Scientist: What surface does this minibinder have to cover?

The target, a TusA family sulfurtransferase from Burkholderiaceae: MEPNARFDAEWDAGDLGCGELLLKLRVKLRAMPGRIIRLIARDRGAIEDIPSYCRITGHRLLMADPEQGIFFIQARD

The 68-residue starting binder: QSLDDYSEEEKRRIIDAGFRRALEYLRRNGYLRLVERVRRIREYAERTGQLEEALELVLEMVEFLKNQ

The two are predicted to dock like this:
């Protein structure tokens, strides 16, 4: 997937820690089944949690750039 | 019996019991990183009034692990 690929929504989570980020992300993804969010995150703990969160919840992690804190996630149906 | 049918006190007790059971399962099965993560999620959710949503997420995590 290209770094500038299409997305349906964008969310800059800023410095949100892993707990807050994951709860808000869950709410957003439940509202957009099948669609793609471009997530921007700066907190290191939160960045480390995103791939596991996607795997556990069934969302598709299309691209991960942990150094830039950018993730493309397709919400499950 | 949804949580909306209970008083706020009863709702909190039910939620706390749910977290306690989830954390016990995680500890007993050696998921110590997840224990720490669940504690952080719970702390945030308490401050923001989102404990029901946090419990739902945590229960989803436990269900996933049980079905591995």
């Amino acid at each position: 997937m290209e770094p500038n690929a299409r997305f349906d929504a964008e969310w800059d989570a800023g410095d949100l820690g892993c707990g807050e980020l994951l709860l808000k992300l869950r709410v957003k993804l439940r509202a957009m089944p099948g669609r793609i969010i471009r997530l921007i995150a700066r907190d290191r703990g939160a960045i480390e949690d995103i791939p596991s969160y996607c795997r556990i919840t069934g969302h598709r992690l299309l691209m991960a750039d942990p150094e830039q804190g950018i993730f493309f996630i397709q919400a499950r149906d | 019996q949804s949580l909306d049918d209970y008083s706020e006190e009863e709702k909190r007790r039910i939620i706390d019991a749910g977290f306690r059971r989830a954390l016990e399962y995680l500890r007993r099965n050696g998921y110590l990183r997840l224990v720490e993560r669940v504690r952080r999620i719970r702390e945030y959710a308490e401050r923001t009034g989102q404990l029901e949503e946090a419990l739902e997420l945590v229960l989803e995590m436990v269900e996933f692990l049980k079905n591995q």

Colleague: A helical patch, spanning target Cys18 to Arg30 and Gly45 to Thr57. All complexes here are modelled, and all outcomes are predicted rather than measured.

Scientist: The starting binder has no reliable docked position. How does swapping its arginine 33 to glutamate and isoleucine 41 to tyrosine affect complex formation?

Colleague: It is predicted to be disfavoured, so the start remains our reference, the best design so far. Neither docks convincingly, so contacts cannot explain why.

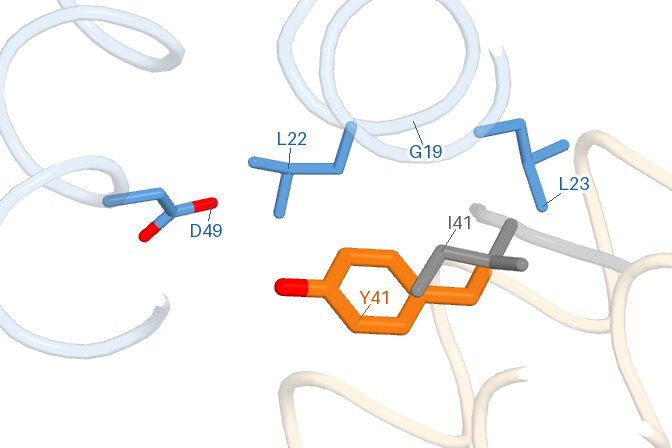
Isoleucine 41 (gray) to tyrosine (orange), with target Gly19, Leu22, Leu23 and Asp49 (blue). In every panel, a dashed line is a polar contact in that particular model; the text counts only contacts that most of the models share.

Scientist: What do leucine 34 to phenylalanine and leucine 59 to methionine do to affinity?

Colleague: They raise predicted affinity greatly, making this candidate the reference. The binder now docks, with Phe34 on its second helix against target Ile56, while Met59 has no steady target partner. Hydrophobic burial may help, though neither swap is isolated.

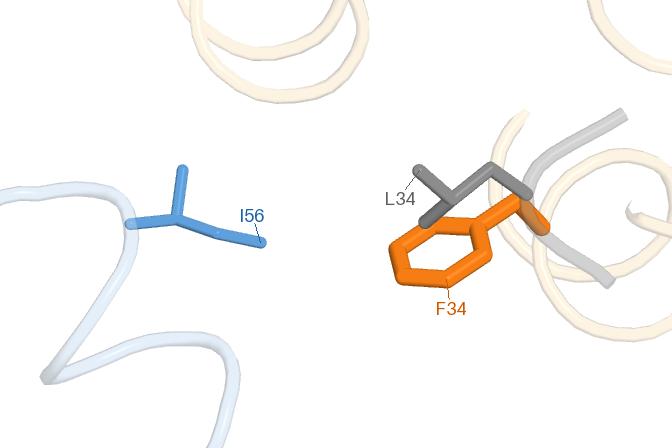
Leucine 34 to phenylalanine, with target Ile56.

Scientist: Binder Arg37 touches target Leu22, salt-bridges Asp49 and hydrogen-bonds Ser52; binder Tyr44 lies against target Glu20 and Leu23. Do arginine 37 to glutamine and tyrosine 44 to lysine sacrifice strength?

Colleague: Yes, predicted strength falls sharply, and docking becomes uncertain. Losing both a charge pair and an aromatic surface probably unseats the second helix.

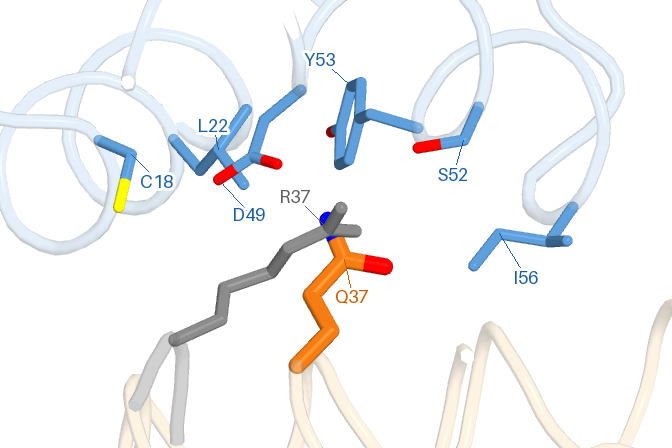
Arginine 37 to glutamine, with target Leu22, Asp49 and Ser52.

Scientist: Binder Leu32 has no lasting target contact, while Phe64, on the third helix, meets target Arg55 and Ile56. Would leucine 32 to glutamate and phenylalanine 64 to glutamate hurt the interaction?

Colleague: Yes, it is expected to suffer badly. No convincing complex forms, perhaps because charge suits target Ile56 poorly.

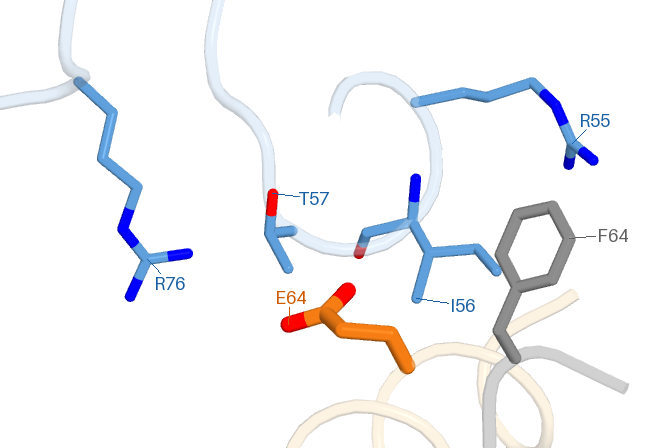
Phenylalanine 64 to glutamate, with target Arg55 and Ile56.

Scientist: Do phenylalanine 34 to leucine, glutamate 53 to leucine and asparagine 67 to glutamine impair binding? Phe34 contacts target Ile56, Glu53 grazes target Leu23 and Arg26, and Asn67 lacks a steady partner.

Colleague: Yes, modelled binding is impaired. Leu53 reaches target Arg26 and Val27, but Leu34 leaves target Ile56, and binder Arg37 loses its hydrogen bond to target Ser52. The losses may outweigh the gain.

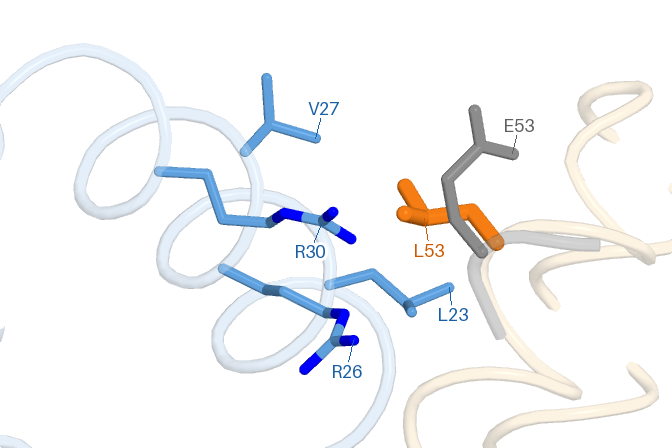
Glutamate 53 to leucine, with target Arg26 and Val27.

Scientist: How does complex formation respond to glutamate 53 to leucine paired with phenylalanine 64 to glycine, at the position touching target Arg55 and Ile56?

Colleague: It is predicted to be favoured, and this becomes the reference. Binder Leu53 settles against target Leu23, Leu57 gains target Leu22 and Leu23, and Leu65 gains target Ile56. Binder Ala54 loses its packing with target Leu23, and Glu56 its bridge to target Arg30. The third helix seems to repack, making the ring at 64 dispensable.

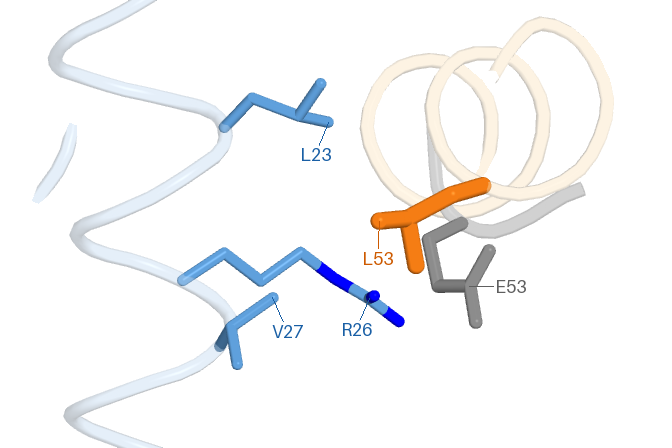
Glutamate 53 to leucine, with target Leu23, Arg26 and Val27.

Scientist: What happens to affinity with arginine 40 to methionine, glutamine 50 to glutamate and leucine 57 to valine? Arg40 touches target Cys18, Gln50 target Leu23, and Leu57 target Leu22, Leu23, Arg26 and Tyr53.

Colleague: Computed affinity rises, and all three swaps enter the reference. Met40 keeps target Cys18, Glu50 only brushes target Leu23, and Val57 retains target Leu23 and Arg26. Binder Arg37 loses its bond to target Ser52. Methionine may suit cysteine better, but these contacts don't clearly explain the gain.

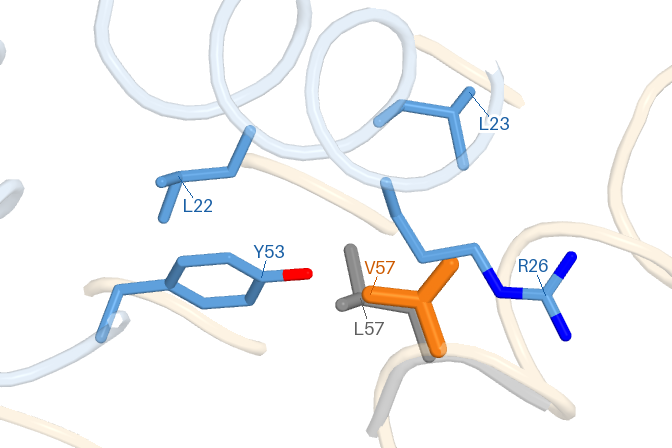
Leucine 57 to valine, with target Leu22, Leu23, Arg26 and Tyr53.

Scientist: Binder Arg28, on the first helix, has no stable target contact; Glu60 salt-bridges target Arg26 and Arg30. Do arginine 28 to glutamate and glutamate 60 to aspartate cost strength?

Colleague: Yes, predicted strength drops. Asp60 bridges only target Arg26, which binder Glu56 now also leans against. Aspartate is probably too short to span both arginines.

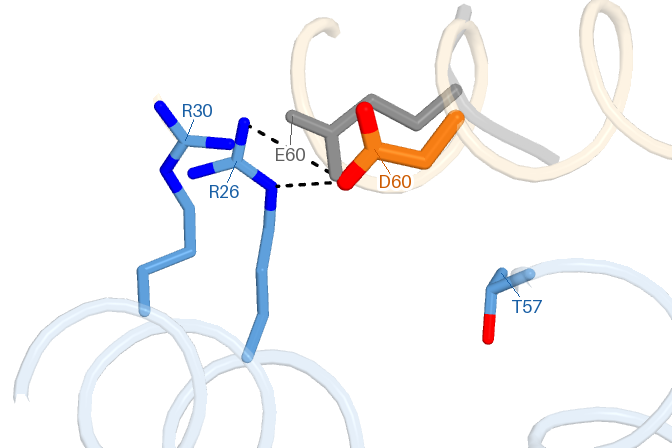
Glutamate 60 to aspartate, with target Arg26 and Arg30.

Scientist: Binder Ala54 skims target Leu23, and Leu65 rests on target Ile56. Are alanine 54 to arginine and leucine 65 to aspartate likely to hurt?

Colleague: Yes, severely, by prediction, leaving no dependable placement. Both put charge beside hydrophobic side chains, where shedding water is presumably costly.

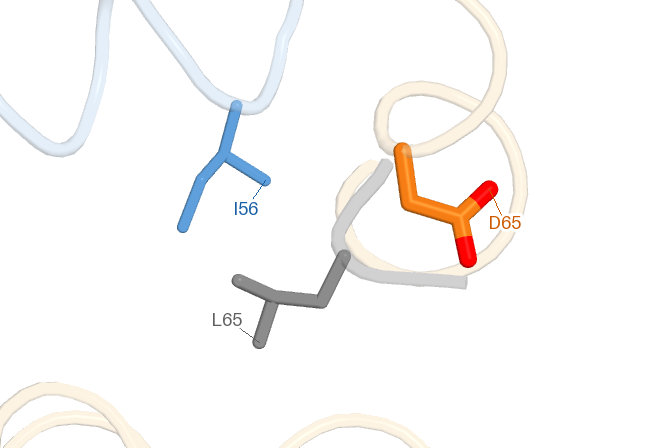
Leucine 65 to aspartate, with target Ile56.

Scientist: Is binding impaired by aspartate 5 to glycine, glutamate 56 to tyrosine and glutamate 60 to aspartate? Asp5, in a loop, lacks a regular partner; Glu56 bridges target Arg26, and Glu60 both target arginines.

Colleague: Yes, it is predicted to weaken. Gly5 stays unengaged, Tyr56 trades the salt bridge for packing, and Asp60 misses target Arg30. Reduced charge pairing is the likely cause.

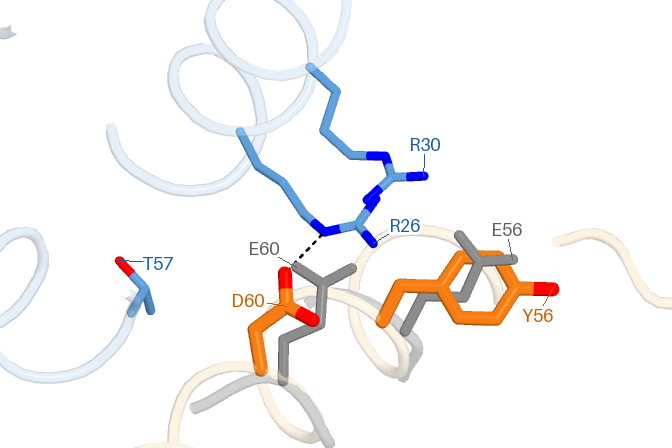
Glutamate 60 to aspartate and glutamate 56 to tyrosine, with target Arg26 and Arg30.

Scientist: Binder Met40 sits on target Cys18. What is the outlook for complex formation with methionine 40 to tyrosine plus glutamate 60 to aspartate?

Colleague: It is predicted to be strongly disfavoured. Tyr40 covers target Cys18 and Gly19, while Asp60 again holds only target Arg26. The drop exceeds those of the other Asp60 candidates, suggesting that the ring fits poorly.

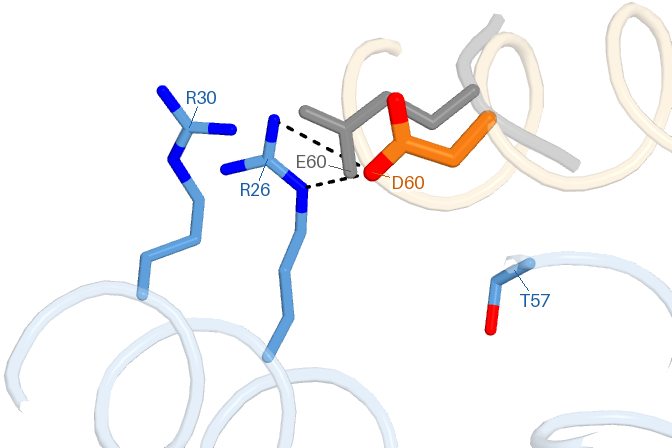
Glutamate 60 to aspartate, with target Arg26, Arg30 and Thr57.

Scientist: Binder Leu53 lies against target Leu23 and Val27. What does leucine 53 to glutamate, with methionine 40 to glutamate, do to affinity?

Colleague: Expected affinity falls greatly. Glu40 merely grazes target Cys18 and Gly19, and Glu53 target Leu23. Binder Met61 leaves target Tyr53, although Glu60 adds packing against target Arg26. Carboxylates apparently cannot replace these nonpolar contacts.

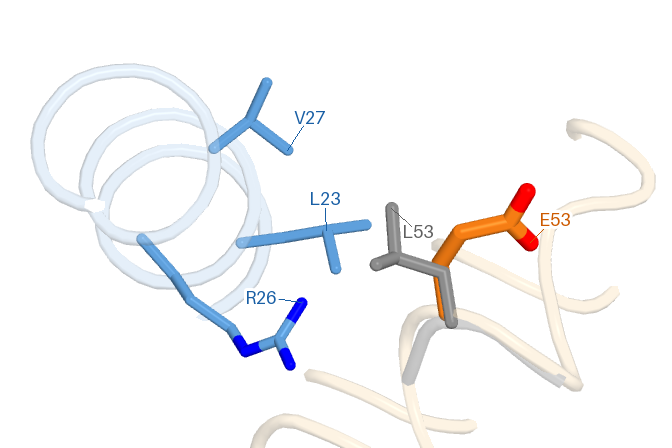
Leucine 53 to glutamate, with target Leu23 and Val27.

Scientist: Do phenylalanine 34 to glutamine, beside target Ile56, and glutamate 60 to lysine, facing the target arginines, sacrifice strength?

Colleague: Yes, the predicted loss is large, with no trustworthy docking. Lysine probably repels the arginines, and glutamine offers less hydrophobic surface.

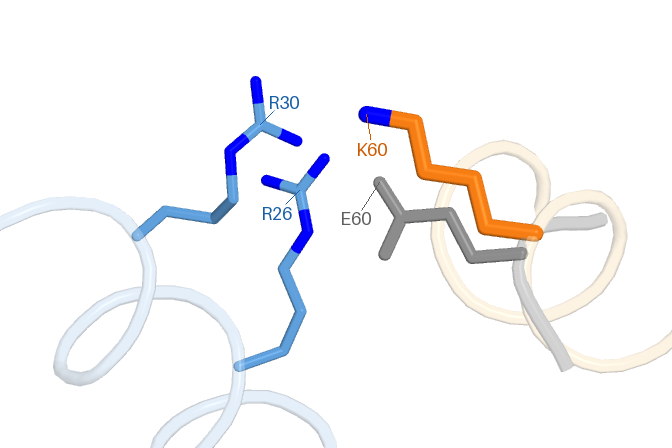
Glutamate 60 to lysine, laid onto the reference pose, with target Arg26 and Arg30.

Scientist: Would glutamate 56 to alanine with glutamate 60 to lysine hurt? Both glutamates pair with target Arg26.

Colleague: Yes, the modelled interaction is far worse. Docking is unresolved even with binder Phe34 present, which suggests that the acidic pair matters.

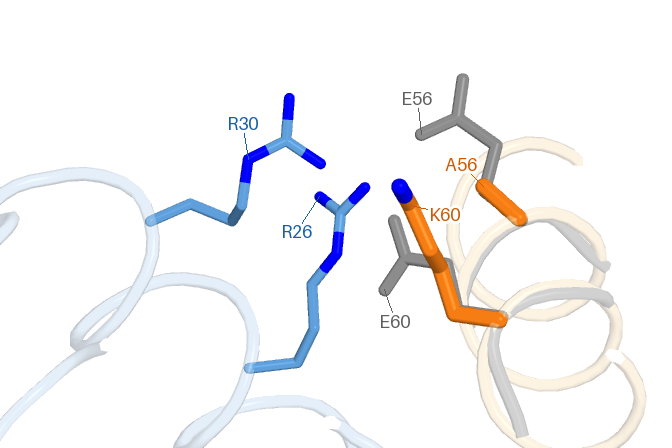
Glutamate 60 to lysine and glutamate 56 to alanine, laid onto the reference pose, with target Arg26 and Arg30.

Scientist: Binder Ile41 contacts target Gly19 and Leu22, and Glu50 brushes target Leu23. Do isoleucine 41 to lysine and glutamate 50 to leucine impair binding?

Colleague: Yes, predicted binding is heavily impaired, and no clear arrangement emerges. Lysine may bury an unpaired charge against target Leu22.

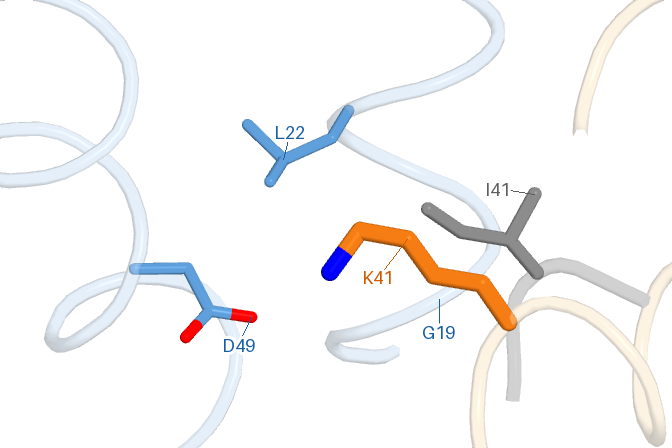
Isoleucine 41 to lysine, with target Gly19, Leu22 and Asp49.

Scientist: How does complex formation fare with methionine 40 to valine, leucine 53 to valine and glutamate 60 to asparagine? Their target partners are, respectively, Cys18, Leu23 with Val27, and Arg26 with Arg30.

Colleague: It is predicted to be much less favourable, without a settled pose. The shorter valines may fall short of their partners, and neutral asparagine cannot form salt bridges.

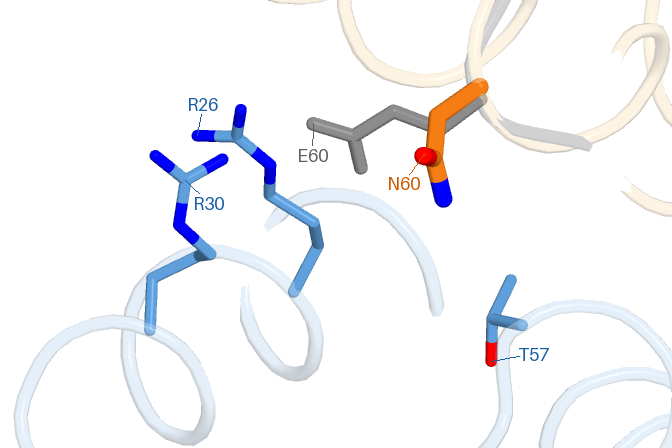
Glutamate 60 to asparagine, laid onto the reference pose, with target Arg26 and Arg30.

Scientist: Which candidate comes out best?

Colleague: The reference carrying Phe34, Met40, Glu50, Leu53, Val57, Met59 and Gly64, predicted to bind far better than the start: QSLDDYSEEEKRRIIDAGFRRALEYLRRNGYLRFVERVRMIREYAERTGELELALEVVMEMVEGLKNQ

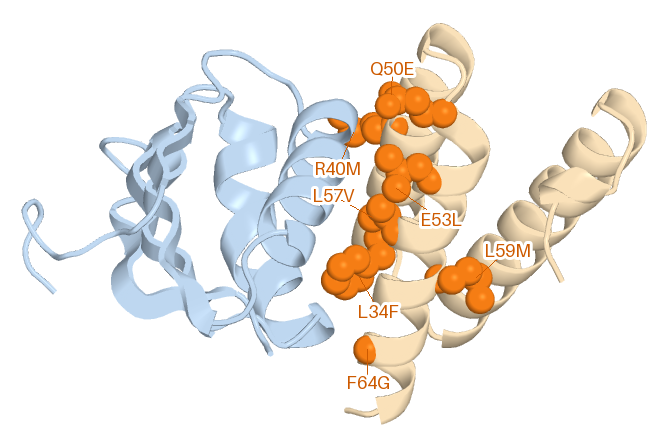
The final complex, with the target pale blue, the binder pale orange and changed side chains as orange spheres.

Scientist: So what does this target want from a binder?

Colleague: The predictions favour two helices offering hydrophobic packing bordered by complementary charges. Nonpolar Met40 and Ile41 cover target Cys18, Gly19 and Leu22; Leu53 and Val57 cover the patch around target Leu23; and Phe34, Met61 and Leu65 gather around target Ile56. Aromatic Tyr44 adds packing and a hydrogen bond to target Glu20.

For charge, they favour binder Arg33 and Arg37 opposite target Glu48 and Asp49, and binder Glu56 and Glu60 opposite target Arg26 and Arg30, with glutamate's full reach at 60. They disfavour charge at the nonpolar positions, tyrosine at 40, and a shorter, neutral or positive residue at 60. Since the swaps come in groups, each preference remains an inference.